Fitting a helical minibinder to a PadR N-terminal domain

The chemical problem at this site was to cover exposed tyrosine, methionine and proline side chains while accommodating the charged residues around them. Burying such surfaces is generally favorable, but stripping water from a charge is costly unless it finds a partner. The target was a transcription regulator PadR N-terminal domain-containing protein from unclassified Gemmatimonadota. All structures and outcomes here came from a predictive model, and real binding may differ.

Target sequence: MGRGPRQRRQWFEAGDMKYVILRLLRDKPMHGYEVMKALEEHTHGCYKPSPGTVYPTLQWLEDEGLVQASEVEGKKVYAITEDGRKFLEEHKTTVEDIFDRVAETINRFVGEPMPEVNRAVGRLVGQAYRTAWKLGDDEGKKRKIAEVLDRATAEVAGLAP

Starting binder, 85 residues: MSEIIKRYKKAIEELKEKYPDDPGLRFNADILLDLAYNVEDGDIEIDDSIEWHEDAIEDAEEQGVNPALIELAKKRLEDLKRAVQ

Here is the predicted structure of the unmutated complex.
Amino acid sequence: MGRGPRQRRQWFEAGDMKYVILRLLRDKPMHGYEVMKALEEHTHGCYKPSPGTVYPTLQWLEDEGLVQASEVEGKKVYAITEDGRKFLEEHKTTVEDIFDRVAETINRFVGEPMPEVNRAVGRLVGQAYRTAWKLGDDEGKKRKIAEVLDRATAEVAGLAP
Amino acid sequence: MSEIIKRYKKAIEELKEKYPDDPGLRFNADILLDLAYNVEDGDIEIDDSIEWHEDAIEDAEEQGVNPALIELAKKRLEDLKRAVQ
Repeated sequence: MGRGPRQRRQWFEAGDMKYVILRLLRDKPMHGYEVMKALEEHTHGCYKPSPGTVYPTLQWLEDEGLVQASEVEGKKVYAITEDGRKFLEEHKTTVEDIFDRVAETINRFVGEPMPEVNRAVGRLVGQAYRTAWKLGDDEGKKRKIAEVLDRATAEVAGLAP
Repeated sequence: MSEIIKRYKKAIEELKEKYPDDPGLRFNADILLDLAYNVEDGDIEIDDSIEWHEDAIEDAEEQGVNPALIELAKKRLEDLKRAVQ
């Protein structure tokens, strides 16, 4: 995002992604797209993963023997190996530090005051739902609310260099 | 699965067979196939799938991947964008 230097904090440092992905796979096997979805969900939509980051990392983890890929119903599934579990334990402090930083970033993103931005977002969300409620079954007007929100999203995204 | 997706997947598999000694093509083809499956499963919003396809295409272009794969991926992206209409 195109914020000032204090607001350009990276979600993940170089090399962090392998620990994060491996930790996610400790909980259950996943397809590559599920890893991307899990990353987005765990950051409440604040981090938008890309294939260019996630898939090369999965390939690296497989090459190192930390995950194993298999084909299930024509789809590639990644599962942590015993070596992968050992790797997480051996780097427990690093993994904990990464997740602590992610949690702090989430808390700052959603909890730190950006008073003008936070107030505007709150007014927008509140008004959108109040208007939608009053419209009842008028799906055409409700769709117009969504179109307005989509335009606002695009305009905000366009402010980033 | 839809007929459009079947043709897309078949075209990608044919490219992999035509260029069996091209690991960059194989790696990026596998990414694109995985992204196509997530839309069929209904687990992922189509706008997110569009974004992920755009990113995958950009990364493949930067890697210098075989243009035939890029062309197929761009056609798939066009199909996704029309479906949002």

The binder faced the target with its second and third helices and the loop between them. Every swap below was in the binder, and each mutant was built on the running best and compared with it.

With F27H and D43P, predicted binding was reduced. In helix 2, F27 had lain against the target's Y55, P56 and Q59, whereas the smaller, more polar histidine only grazed Q59. Proline in the loop lost the backbone hydrogen bond from D43 to target K37. Either loss could have mattered.

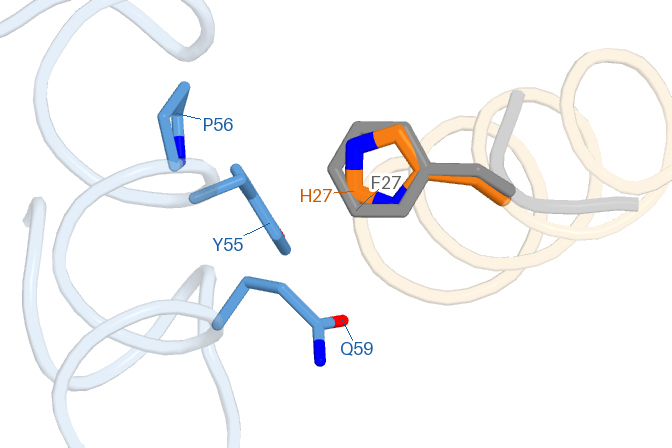
F27H beside target Y55, P56 and Q59, with the old side chain in gray, the new one in orange and target residues in blue. Dashes in these pictures mark polar contacts in a single prediction; the text follows the consensus of the predictions, so the two can differ.

The mutant carrying D43E, W52Y and L69F scored below the running best. E43 reached a salt bridge with target K75. In helix 3, tyrosine kept the tryptophan's packing on target M36 and P51 and added Y33 and K48, but lost its hydrogen bond to the P49 backbone. Position 69 made no lasting target contact. These mixed changes did not identify a cause.

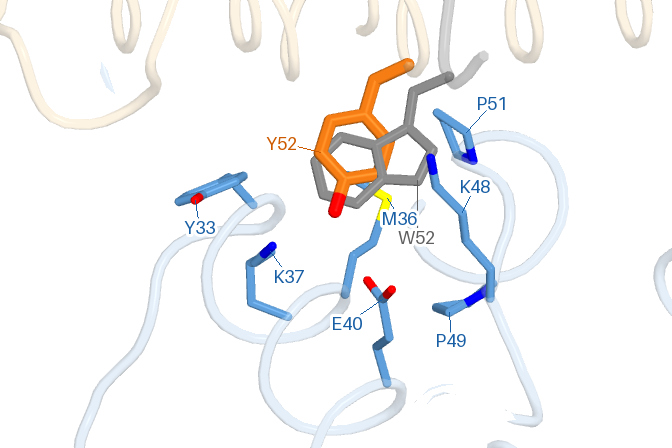
W52Y with target Y33, M36, K37, K48, P49 and P51.

Y37N and N38H together improved predicted binding and became the running best. In helix 2, N37 preserved the tyrosine's hydrogen bond to the target's G74 backbone and fitted against both G74 and K75. H38 touched target H31 and K75 as well as Y33, the asparagine's only partner. Binder D34 also gained a hydrogen bond to the target's K76 backbone. The pair probably seated this helix more snugly.

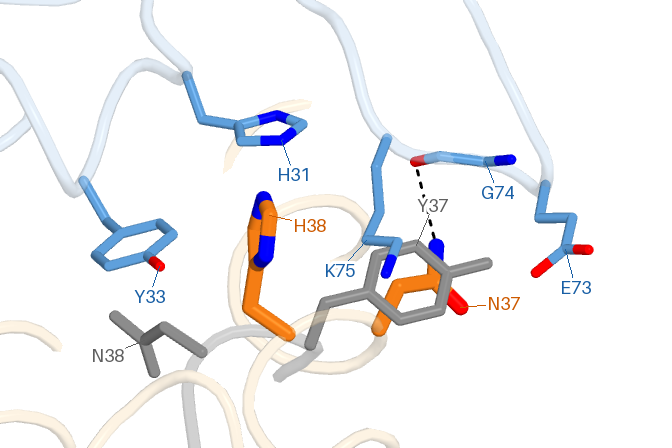
Y37N and N38H near target H31, Y33, G74 and K75.

Computed binding went down with I31L, D41A and A56M. Both L31 and M56 packed against target P51, but alanine at 41 gave up a salt bridge to target K75, and binder D59 lost its hydrogen bond to the target's G52 backbone. The added nonpolar contact apparently did not repay the polar losses.

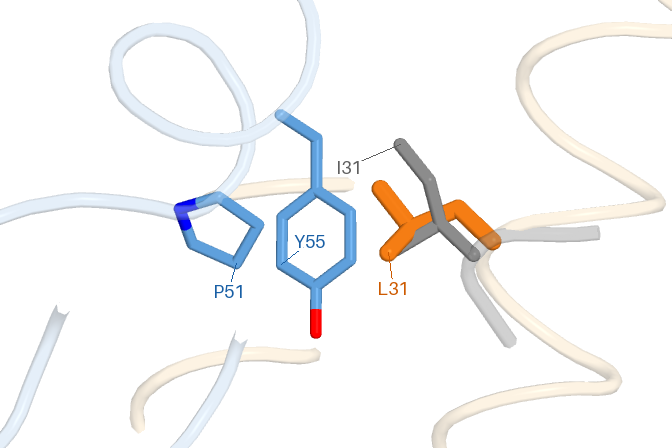
I31L next to target P51 and Y55.

The combination of W52F, A56V and E58K was predicted to be very harmful. The smaller ring at 52 still met target Y33, M36 and P51 but no longer reached K37, and binder D34 lost its hold on target Y55. V56 touched target P51, though a side chain branched at the beta carbon is generally a poor helix former. Position 58 had no steady partner before or after.

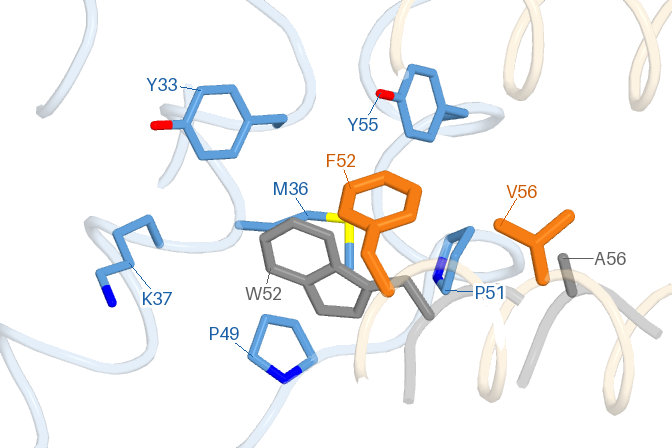
W52F and A56V among target Y33, M36, K37 and P51.

For F27L, N37E and I44L, predicted binding was weaker. Of the phenylalanine's three partners, L27 retained only target P56. E37 lost the hydrogen bond to the target's G74 backbone and formed no salt bridge with nearby K75, while L44 in the loop came away from target Y33. Even swaps between hydrophobic residues had cost contacts, suggesting that shape mattered.

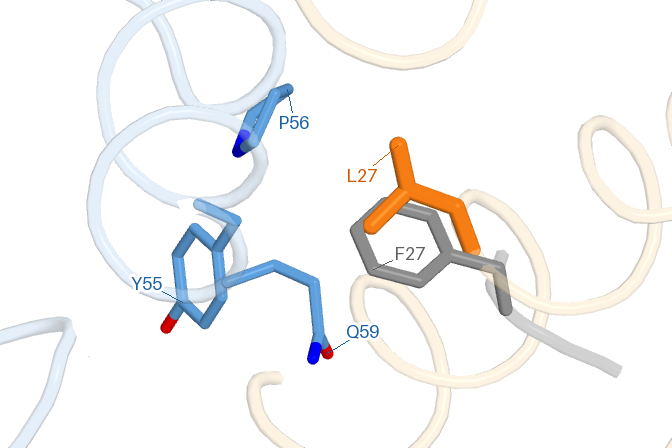
F27L facing target Y55, P56 and Q59.

I44M with D55R scored far below the running best. Methionine preserved the contact with target Y33. D55, in helix 3, had rested on target S50. Arginine did too, and hydrogen-bonded to the P49 backbone, but it brought a positive charge close to target K48. Repulsion was a plausible cause, along with the lost bond between binder D34 and the target's K76 backbone.

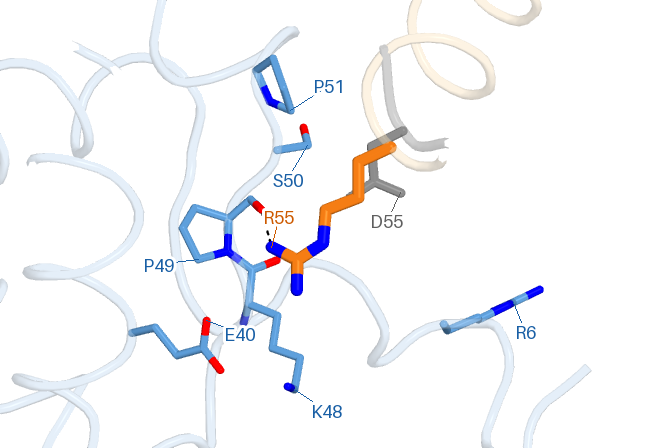
D55R near target K48, P49 and S50.

After F27Y, D34G and E51L, computed binding fell steeply, and the model could not place the binder reliably. Glycine removed the carboxylate that had hydrogen-bonded to target Y55 and the K76 backbone, and may also have loosened helix 2. That seemed the likeliest cause, since E51 had only brushed target K48, but the added hydroxyl at 27 could not be excluded.

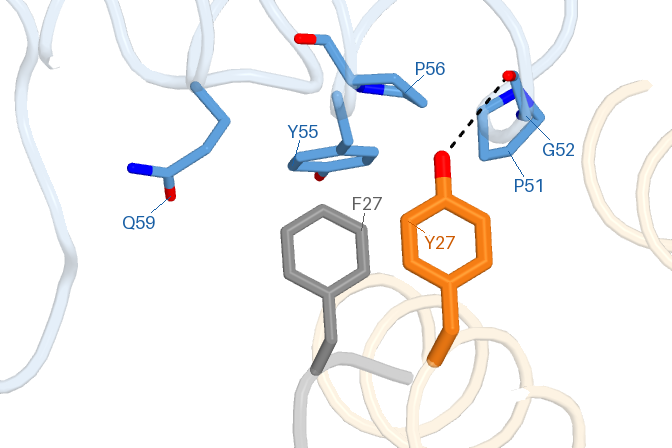
F27Y with target Y55, P56 and Q59.

Predicted binding was also greatly reduced by D43A, D48N and A56V. By this stage D43 formed a salt bridge with target K75, and D48 one with target K37. A43 kept only the packing on target Y33, and N48 made a neutral hydrogen bond to K37. Losing both ion pairs probably outweighed V56's contact with target P51 and any relief of repulsion between D48 and target E40.

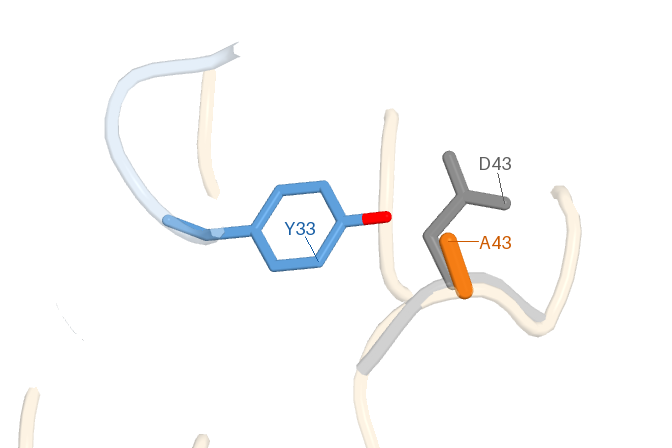
D43A beside target Y33, with the old binder superimposed on the new pose.

H38Y and A56I made predicted binding much weaker. Y38 gained hydrogen bonds to target Y55 and the G32 backbone but left K75, and binder D34 lost its bond to the target's K76 backbone. The larger ring may have displaced helix 2. Alternatively, I56, although it touched target P51, may have suited helix 3 poorly.

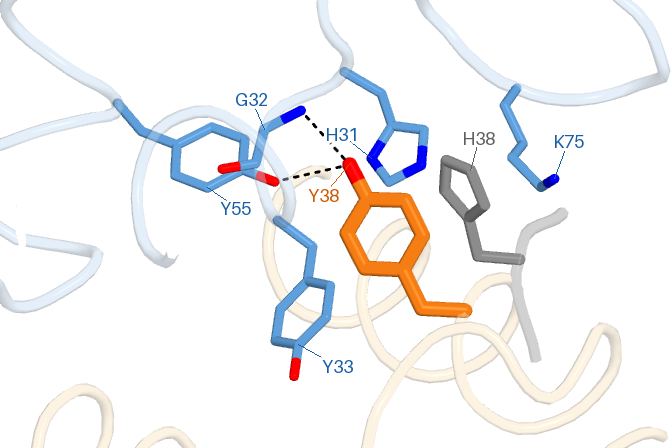
H38Y among target H31, G32, Y33, Y55 and K75.

With D43E, D55G and Q63E, computed binding went up, and all three were carried forward. E43 retained the contacts with target Y33 and K75, G55 only skimmed target S50, and position 63 stayed clear of the target. Binder E58 gained a salt bridge to target R8. Glycine may have allowed a closer approach, but the contacts did not clearly explain the gain, and D43E had also appeared in a lower-scoring mutant.

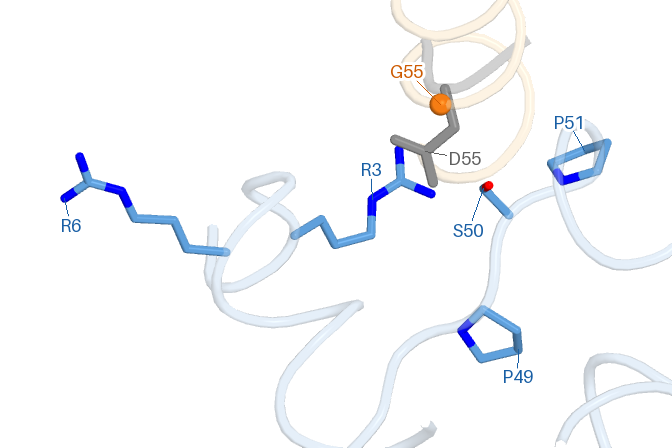
D55G near target P49, S50 and P51.

The mutant with A56L and P67R scored above the running best and replaced it. Leucine offered target P51 more nonpolar surface than alanine, without the beta branching of valine or isoleucine. Position 67, in helix 4, had no steady target contact, so any effect there was probably indirect. The new salt bridge to target R8 disappeared, and neither swap could be credited alone.

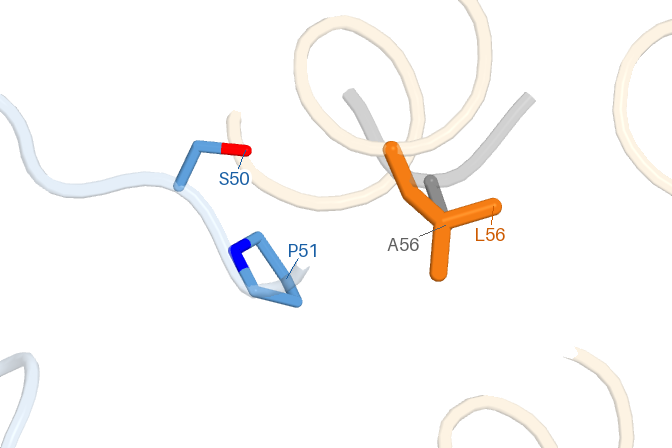
A56L beside target S50 and P51.

L35Y, D41N and I44V sharply reduced predicted binding and left no trustworthy model of the complex. L35 had lightly touched target Y33, M36, P51 and Y55, so tyrosine may have crowded the middle of the interface. N41 also removed a charge paired with target K75, and V44 shortened a side chain that had leaned on target Y33.

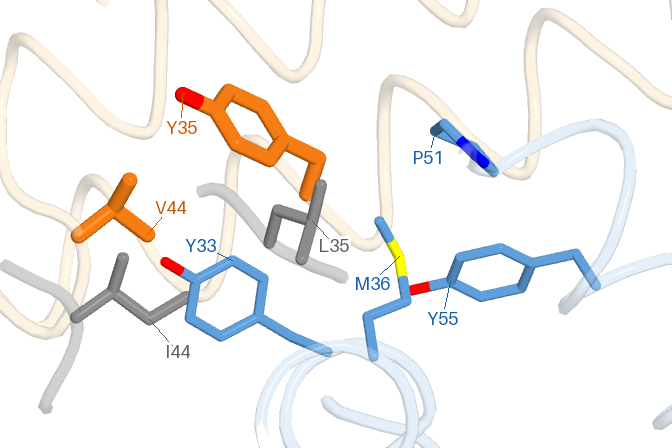
L35Y and I44V with target Y33, M36, P51 and Y55.

E58Q and E62S left predicted binding essentially unchanged and were not kept. In helix 3, E58 had grazed target G4, P5 and R6, while E62 had packed on R3 and hydrogen-bonded to its backbone. Neither replacement held a steady contact, suggesting that the target's N-terminal tail contributed little.

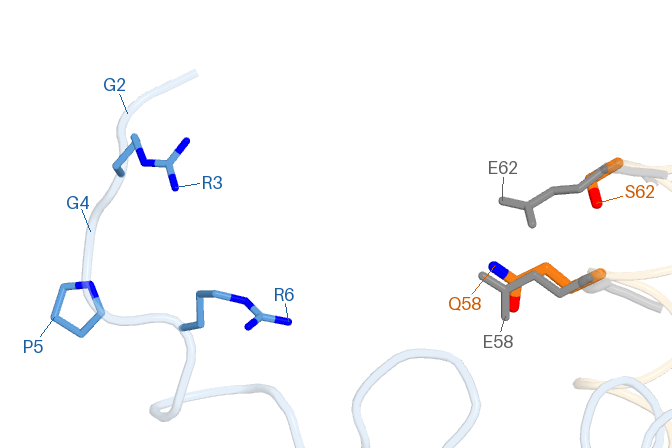
E58Q and E62S near target R3, G4, P5 and R6.

Together, D34E, H38D and E62F were predicted to be severely harmful, and the binder's placement became uncertain. E34 lengthened the side chain that had bridged target Y55 and K76. D38 replaced the ring lying on target H31, Y33 and K75 with another acid, one helical turn from E34. These were likelier causes than F62, since the contact with target R3 had seemed dispensable.

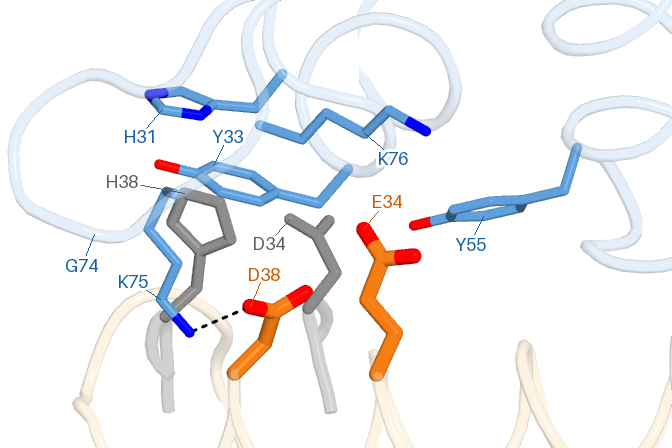
H38D and D34E among target H31, Y33, Y55, K75 and K76.

The best design overall carried Y37N, N38H, D43E, D55G, A56L, Q63E and P67R. Its predicted binding was far stronger than that of the start, and its interface was modelled with confidence.

Final binder: MSEIIKRYKKAIEELKEKYPDDPGLRFNADILLDLANHVEDGEIEIDDSIEWHEGLIEDAEEEGVNRALIELAKKRLEDLKRAVQ

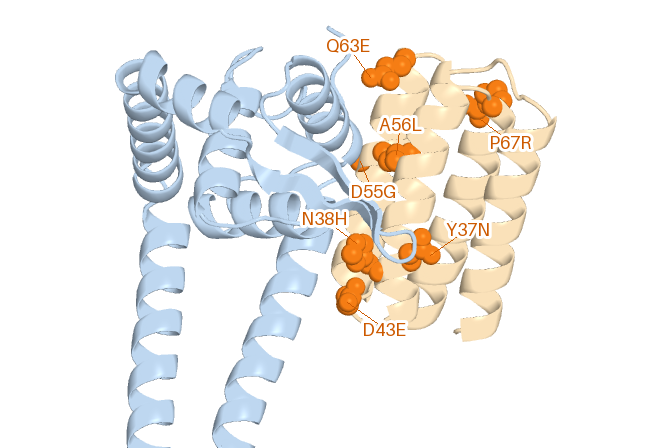
The whole final complex, with the target in pale blue, the binder in pale orange and side chains that differ from the start as orange spheres.

Because swaps came in groups, preferences at single positions remained inferences. The predictions favored a hydrophobic face on the binder, with F27 and I31 over target Y55, I44 on Y33, W52 across Y33, M36, K37 and P51, and L56 on P51. Beside it they favored compact polar residues: D34 bonding to target Y55 and the K76 backbone, N37 to the G74 backbone, and H38 lying against H31, Y33 and K75. Acids at binder 41 and 43 suited target K75, an acid at 48 suited K37, and glycine at 55 fitted beside S50. The changes to avoid, on these predictions, were neutralizing those acids, altering D34, shrinking the rings at 27 or 52, and placing tyrosine at 35 or 38, arginine at 55, or a beta-branched residue at 56.